The target was an X8 domain-containing protein from a flowering plant. Its site combined a short strand, the loops on either side of it and an acidic stretch earlier in the chain.

Here is the target sequence: MMSPNFPRILLLALSFHALMLQKSEGQFEEWCIADEQTPDDELQRAMDWACGKGGADCSKIQMNQPCYMPNTIRDHASYAFNDYYQKFKHKGATCYFNAAALITDLDPSQHSCKFDYLP

The starting design was a three-helix minibinder of 83 residues: NRRERRLLILREVKEASQTMSLGELLEEMAYYRARAADVKGQLTEAEAAGQEEEAARLRAEVRDALSYAQFYDHFYQEKKKQQ

Computed backbone of the complex, before any changes:
Amino acid sequence: MMSPNFPRILLLALSFHALMLQKSEGQFEEWCIADEQTPDDELQRAMDWACGKGGADCSKIQMNQPCYMPNTIRDHASYAFNDYYQKFKHKGATCYFNAAALITDLDPSQHSCKFDYLP
Amino acid sequence: NRRERRLLILREVKEASQTMSLGELLEEMAYYRARAADVKGQLTEAEAAGQEEEAARLRAEVRDALSYAQFYDHFYQEKKKQQ
């Protein structure tokens, strides 16, 4: 009596239900970082928005600050994008930046630079 | 390349989302997050088994699923702000 698609449909339904419960509980640690293949000029514009009107705290990517090194547009943008995302994700902010950013579950912190995750 | 693939996914999701309700957008986002989690499980098994060709394919599938989820989340939030 089972159609060939019944086990697949049941699995998808159970997976959807479990995901909705996990989302409501905030169980997965995720960071918003710059896409490595996005051109520097696009990353710079997105970072300027994040640090300005976006409300990210970009003081830590300045000279002599913990996240200045590596001194690259990509690493600085990753910090700015994540600070923006973590602070405002529960107020409608998304990891979008015109597709210049992506979500990762790998902690991007390195050396003295800590990337926050806020539940 | 990976960026080109992500931009194609964005184009697809942007077009699809124009005719979706808030509920439909949320369902698509949740589906692709569940898909990503499922494929990550398969990836872990392939890596443990030393199946590098399979692992490479599964890594691409995880990236795609996360991109779909990311973009549906964005258009969900954008539509929500209009209400």
């Amino acid at each position: 009596m089972m159609s060939p698609n019944f086990p697949r449909i049941l699995l998808l339904a159970l997976s959807f239900h479990a995901l909705m419960l996990q989302k409501s509980e905030g169980q997965f640690e995720e960071w918003c970082i710059a896409d490595e293949q996005t051109p520097d000029d696009e990353l710079q514009r997105a970072m300027d928005w994040a640090c300005g009107k976006g409300g990210a705290d970009c003081s830590k990517i300045q000279m002599n600050q913990p996240c200045y090194m590596p001194n690259t547009i990509r690493d600085h943008a990753s910090y700015a994008f994540n600070d923006y995302y973590q602070k405002f994700k529960h107020k409608g902010a998304t990891c979008y930046f015109n597709a210049a950013a992506l979500i990762t579950d790998l902690d991007p912190s390195q050396h003295s630079c800590k990337f926050d995750y806020l539940p | 390349n990976r960026r080109e693939r992500r931009l194609l996914i964005l184009r697809e999701v942007k077009e699809a989302s124009q005719t979706m309700s808030l509920g439909e957008l949320l369902e698509e986002m949740a589906y692709y997050r569940a898909r990503a989690a499922d494929v990550k499980g398969q990836l872990t098994e392939a890596e443990a088994a030393g199946q590098e060709e399979e692992a490479a394919r599964l890594r691409a599938e995880v990236r795609d699923a996360l991109s779909y989820a990311q973009f549906y989340d964005h258009f969900y939030q954008e539509k929500k702000k209009q209400q």

Nothing was tested at the bench: all structures and changes in binding came from computation. Each mutant of the binder was compared with the reference, the best design up to that point, which stayed in place unless beaten.

We begin with N1S and A37R. The binder's Asn1 rested against target Gln37, while Ala37, in the second helix, had no lasting contact. The pair was expected to make little difference. Arg37 reached target Phe28, but Ser1 only brushed Gln37 and binder Ala34 left target Ser15, so gains and losses may have cancelled.

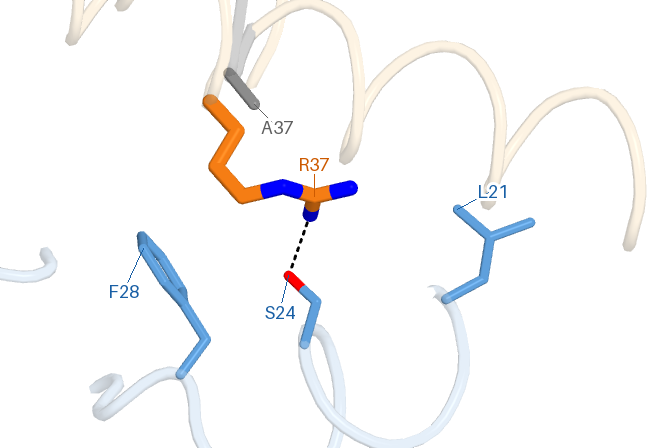
A37R is shown near target Leu21, Ser24 and Phe28, with the old side chain gray, the new one orange and target residues blue. Throughout, dashed lines are the polar contacts of just the one model drawn; the discussion ignores those that don't recur across predictions.

The second mutant paired A37R with L8E in the first helix, where Leu8 also made no steady contact. Again, no real change was expected. Glu8 stayed clear of the target, and Arg37 found target Phe28 while Ala34 lost its contact. Reaching that ring was apparently not enough here.

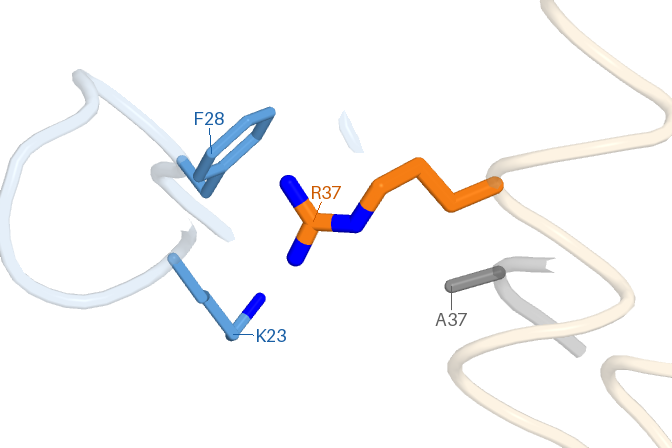
A37R is shown with target Lys23 and Phe28.

Next came L10I, Q70L and H74K. Leu10 lay against target Tyr96. In the third helix, Gln70 hydrogen-bonded to the backbone of target Cys95 and Ala101, and His74 bonded to target Thr94 while touching Tyr96. These replacements were expected to hurt badly. The binder shifted, and although Ile10 and Lys74 still met Tyr96 and Leu70 touched Cys95, those hydrogen bonds were gone. Leucine has no polar group to offer a backbone, which may explain part of the loss.

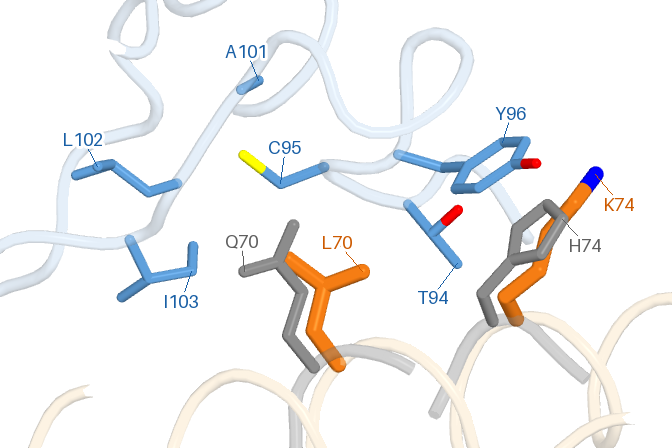
Q70L and H74K are shown against the target stretches Thr94 to Tyr96 and Ala101 to Ile103.

N1D and R2Y altered the binder's tip, where Asn1 touched target Gln37 and Arg2 both bonded to it through the backbone and formed a salt bridge with target Glu36. This mutant was expected to hurt binding. Tyr2 merely leaned on Gln37, and Asp1 hardly reached it. Trading positive charge for negative probably suited this acidic stretch poorly.

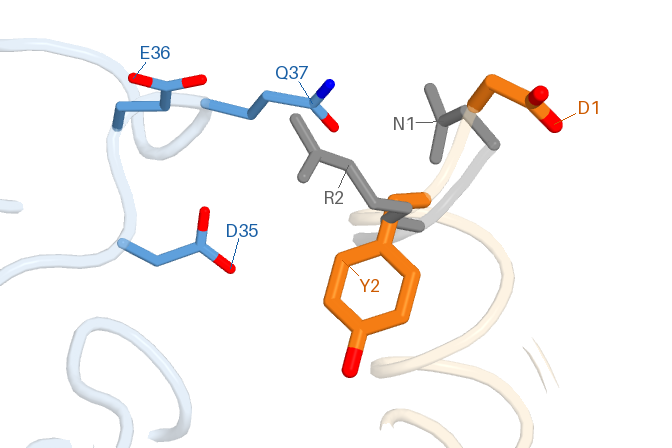
R2Y and N1D are shown beside target Asp35, Glu36 and Gln37.

L7Y and Q70R replaced a leucine that grazed target Ala99 and the glutamine that held the target backbone. Together they were expected to hurt severely. The model could not place the binder reliably, so there were no contacts to read, though either larger side chain might have crowded the site.

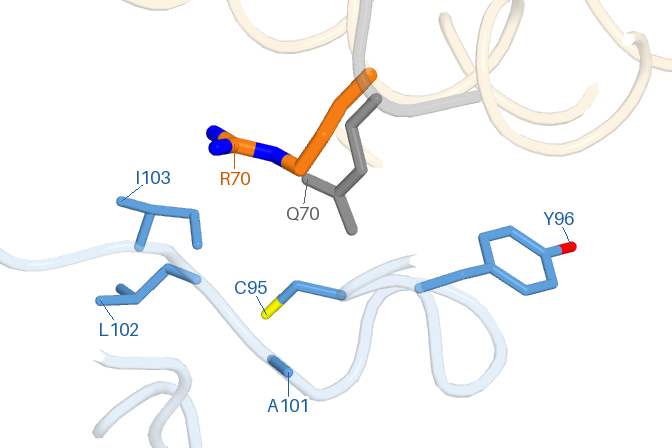
Q70R is shown with target Cys95, Tyr96 and Ala101 to Ile103.

In L10I with Y31I, the original side chains sat against target Tyr96 and Leu12, respectively. The expectation was that this would hurt a great deal. Ile10 kept its partner, whereas Ile31 lost hold of Leu12. Isoleucine branches close to the backbone and is less comfortable in helices than leucine, so either position could have contributed.

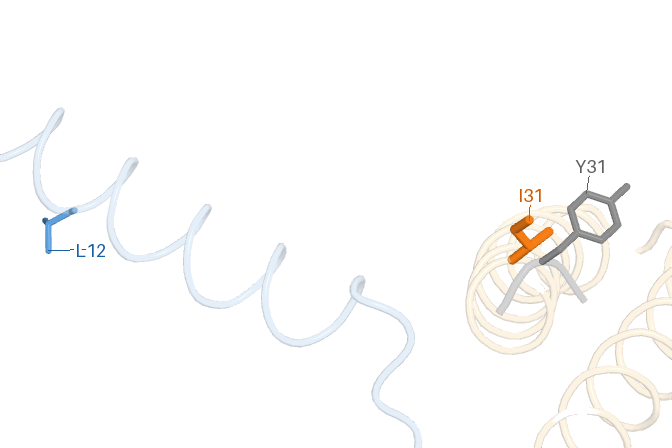
Y31I is shown beside target Leu12.

R6W, R33Y and H74T came together. Arg6 had hydrogen-bonded to the backbone of target Ala99 and Ala101, Arg33 had paired with target Glu30 and touched Leu19, and His74 had engaged target Thr94 and Tyr96. The combination was expected to hurt heavily. No trustworthy arrangement emerged, plausibly because polar anchors on every helix changed at once.

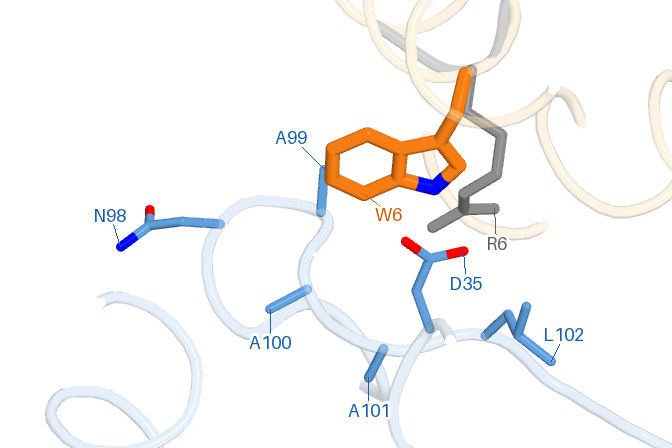
R6W, laid onto the earlier design's pose, is shown with target Asp35 and Asn98 to Leu102.

Then came R33E, F71Y and D73F. Arg33 had its salt bridge to target Glu30, Phe71 nestled against target Tyr96 and Ala99, and Asp73 skimmed target Thr94. This set was expected to hurt greatly. Yet Tyr71 kept its partners, Phe73 covered target Gly92 and Thr94, and Glu33 paired with target Lys23. Reversing the charge near Glu30 was a plausible cause, although it was not isolated.

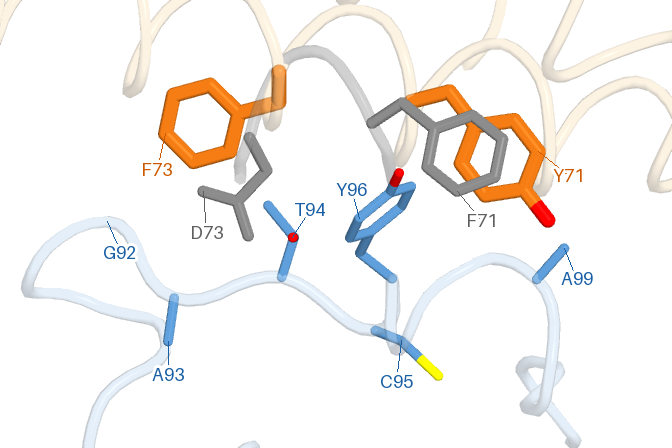
F71Y and D73F are shown with target Gly92 to Tyr96 and Ala99.

The following mutant carried A37R, T44L and K81R. Neither Ala37 nor Thr44 held the target, and Lys81, at the end of the third helix, only just met target Gly92. These replacements were expected to help, and the mutant became the reference. Arg37 lay on target Phe28, Arg81 hydrogen-bonded to the Gly92 backbone, and Leu44 made no steady contact. Binder Arg3 and Arg6 gained contact with target Asp35, while Arg2 let go of target Glu36. Since A37R had brought no gain earlier, its companions probably mattered, perhaps through arginine's broader hydrogen-bonding group at position 81.

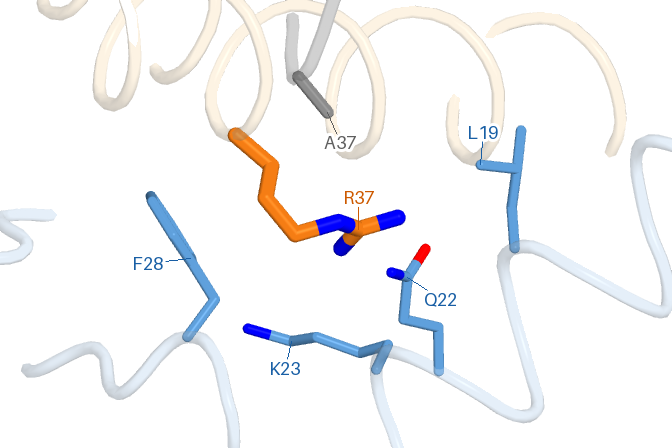
A37R is shown among target Leu19, Gln22, Lys23 and Phe28.

On that background came R6W, R33M and L66K. Arg6 now paired with target Asp35 besides bonding to the backbone, Arg33 paired with target Glu30, and Leu66 sat among target Phe28 and Ile103 to Asp105. The changes were expected to hurt sharply. In a shifted pose, Trp6 retained only target Ala99, Met33 touched target Leu19, and Lys66 barely reached Asp105. Lost salt bridges and a charge in a largely nonpolar spot could each have played a part.

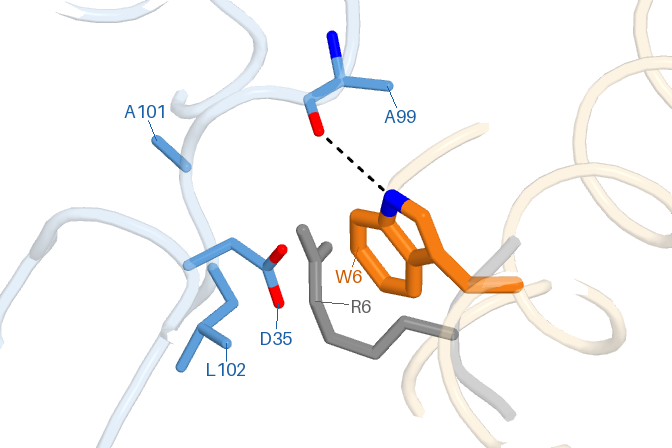
R6W is shown with target Asp35, Ala99, Ala101 and Leu102.

With L7V and K40Y, the residues exchanged were Leu7, at the edge of target Ala99, and Lys40, which lay along target Phe28 and paired with Asp105. The mutant was expected to hurt binding considerably. Its placement was too uncertain to interpret, but tyrosine could not have supplied lysine's positive charge.

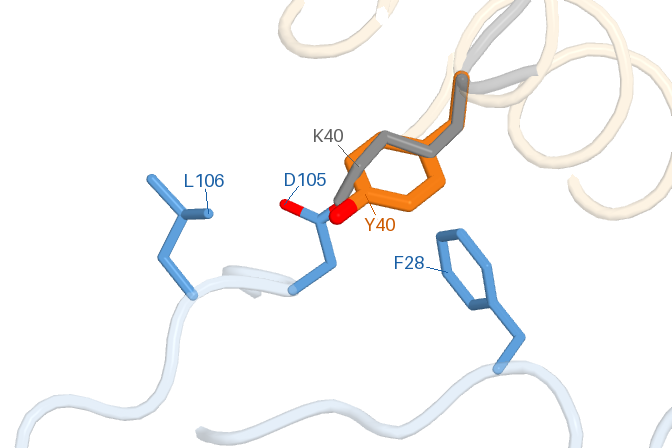
K40Y, laid onto the earlier design's pose, is shown with target Phe28, Asp105 and Leu106.

D38Y and E52T changed acidic residues in the second and third helices, neither in steady contact with the target. They were expected to help, and both were carried into a new reference. Neither new side chain engaged the target, but the binder shifted, and its Arg59 paired with target Asp105 and touched Leu106. The effect seemed indirect, possibly from shedding negative charge near an acidic site.

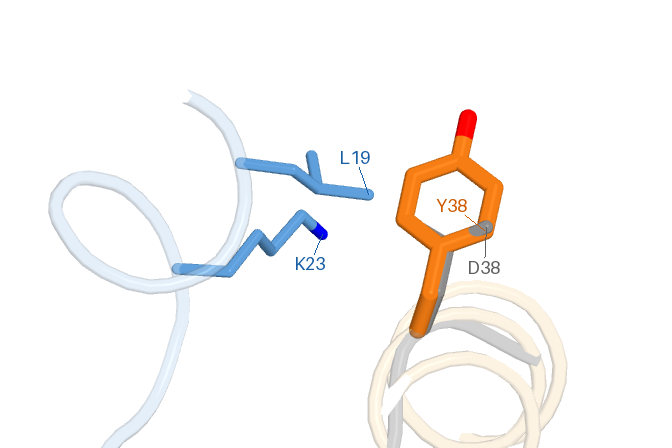
D38Y is shown near target Leu19 and Lys23, with the old binder laid onto the new pose.

Y31H and Y32F followed. By now Tyr31 only grazed target Leu12, while Tyr32 hydrogen-bonded to the backbone of target Met1. Binding was expected to stay much the same. Both contacts disappeared and binder Arg2 regained target Glu36, suggesting that this edge of the interface carried little weight.

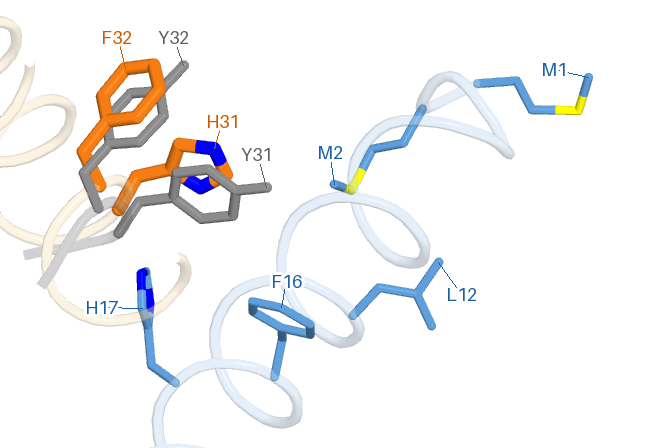
Y31H and Y32F are shown with target Met1, Met2, Leu12, Phe16 and His17.

R2N and Y31I replaced residues that just brushed target Gln37 and Leu12, respectively. This was expected neither to help nor to hurt. Asn2 remained marginal and Ile31 made no lasting contact. Tolerance of Y31I here cast suspicion on L10I in the earlier pairing, although Tyr31 had been more engaged then.

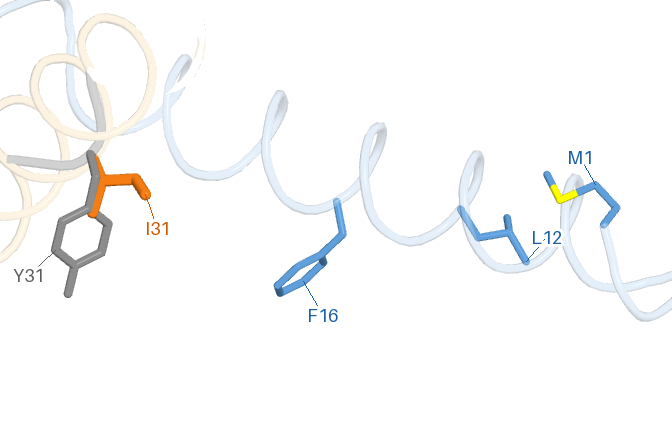
Y31I is shown near target Met1, Leu12 and Phe16.

The next mutant combined Q18A, at a position without steady contact, with R37A, which removed the arginine lying on target Phe28. It was expected to hurt markedly. Ala37 fell short of the ring, the binder moved, and its Arg6 lost target Asp35 and Leu102. Arg37 may have come to steady this pose, though Q18A could not be excluded.

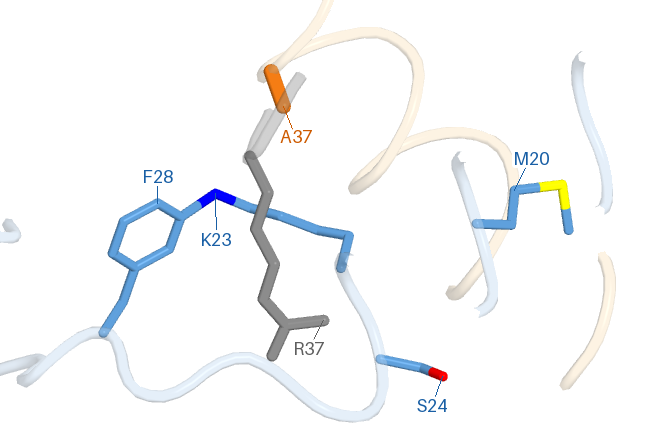
R37A is shown with target Met20, Lys23, Ser24 and Phe28.

R37A also appeared with L66Q and Q70H. Arg37 and Leu66 shared target Phe28, Leu66 also covered target Ile103 to Asp105, and Gln70 bonded to the target backbone and touched Ile103. These replacements were expected to hurt substantially. Ala37 and Gln66 lost contact, His70 kept only Ile103, and the displaced binder gave up its salt bridge to target Glu30. Packing and hydrogen bonding probably suffered together.

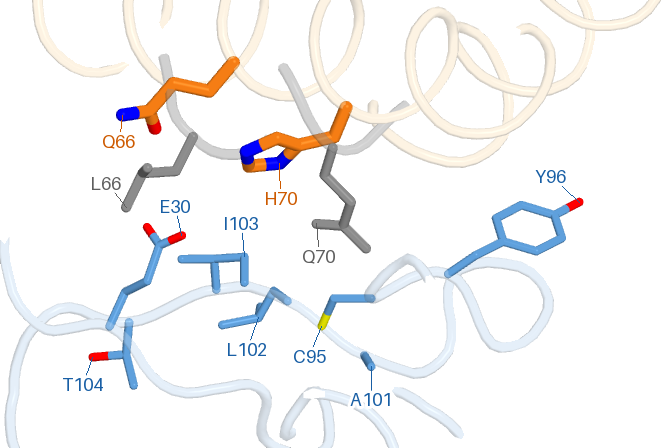
Q70H and L66Q are shown with target Glu30, Cys95, Tyr96 and Ala101 to Thr104.

Then we had N1T, R3Q and E24Y. Asn1 touched target Gln37, Arg3 spanned target Asp35, Gln37 and Thr38 and paired with Glu42, and Glu24 had no steady partner. Little net effect was expected. Gln3 lost the salt bridge but kept the backbone bond to Gln37, and Tyr24 stayed free. A new hydrogen bond from Thr1 to Gln37 perhaps compensated.

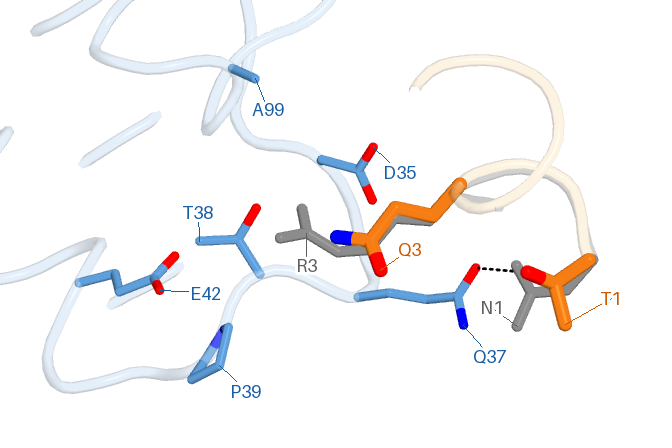
R3Q and N1T are shown with target Asp35, Gln37 to Pro39, Glu42 and Ala99.

E28K and F71L changed the binder's unengaged Glu28 and the phenylalanine resting on target Tyr96. The mutant was expected to bind about as well as the reference. Lys28 found no partner, Leu71 still met Tyr96, and binder Gln70 gained a bond to the target Ile103 backbone. A nonpolar side chain apparently sufficed at position 71.

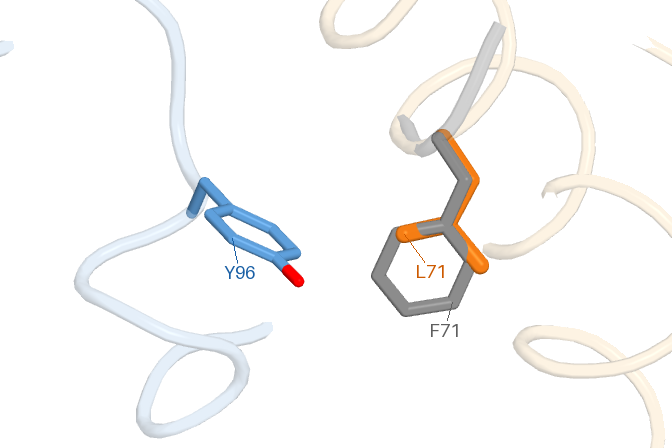
F71L is shown beside target Tyr96.

In the mutant with E28V, Y38F and Q70M, binder Glu28 and Tyr38 had no steady contacts, while Gln70 held the backbone of target Cys95 and Ala101. It was expected to hurt badly. Val28 and Phe38 remained unengaged. Met70 nestled against target Tyr85, Cys95 and Ile103 without those hydrogen bonds, and the binder shifted. Extra packing seemed a poor substitute for glutamine's amide, which can both donate and accept hydrogen bonds.

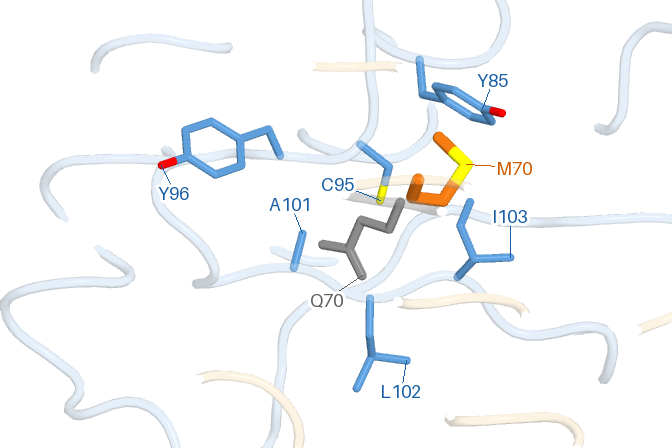
Q70M is shown with target Tyr85, Cys95, Tyr96 and Ala101 to Ile103.

The best design overall therefore carried A37R, D38Y, T44L, E52T and K81R. Its interface was modelled with confidence, and it was expected to bind far better than the start.

Here is its sequence: NRRERRLLILREVKEASQTMSLGELLEEMAYYRARARYVKGQLLEAEAAGQTEEAARLRAEVRDALSYAQFYDHFYQEKKRQQ

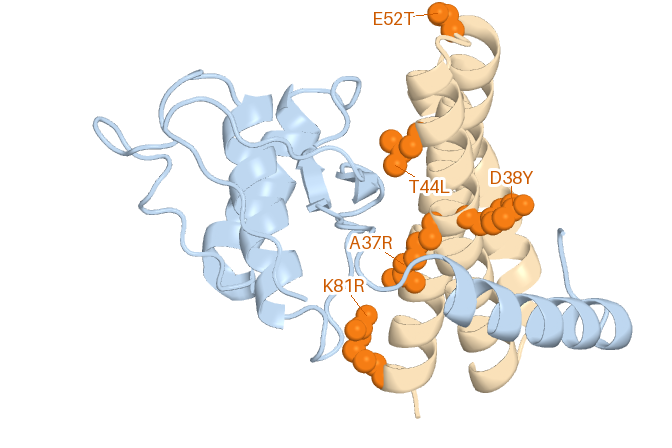
The final complex is shown with the target pale blue, the binder pale orange and the side chains that differ from the start as orange spheres.

So what did this target want? With the caution that replacements always came in groups, the predictions favored a binder that hydrogen-bonded to its exposed backbone: Gln70 to target Cys95 and Ala101, Arg6 to target Ala99 and Ala101, and perhaps Arg81 to target Gly92. They favored positive side chains opposite its acids, with Arg6 at target Asp35, Arg33 at Glu30, and Lys40 and Arg59 at Asp105. Target Phe28 was best covered by binder Arg37 and Leu66, and target Tyr96 by Leu10, His74 and a nonpolar residue at 71, with His74 also bonding to target Thr94.

Binder positions 1 to 3, 31 and 32 had some latitude in the later design. The predictions argued against adding negative charge facing the acidic patches, putting polar residues at 66, isoleucine at 10 or bulky rings at 6 and 40, and above all giving up the glutamine at 70.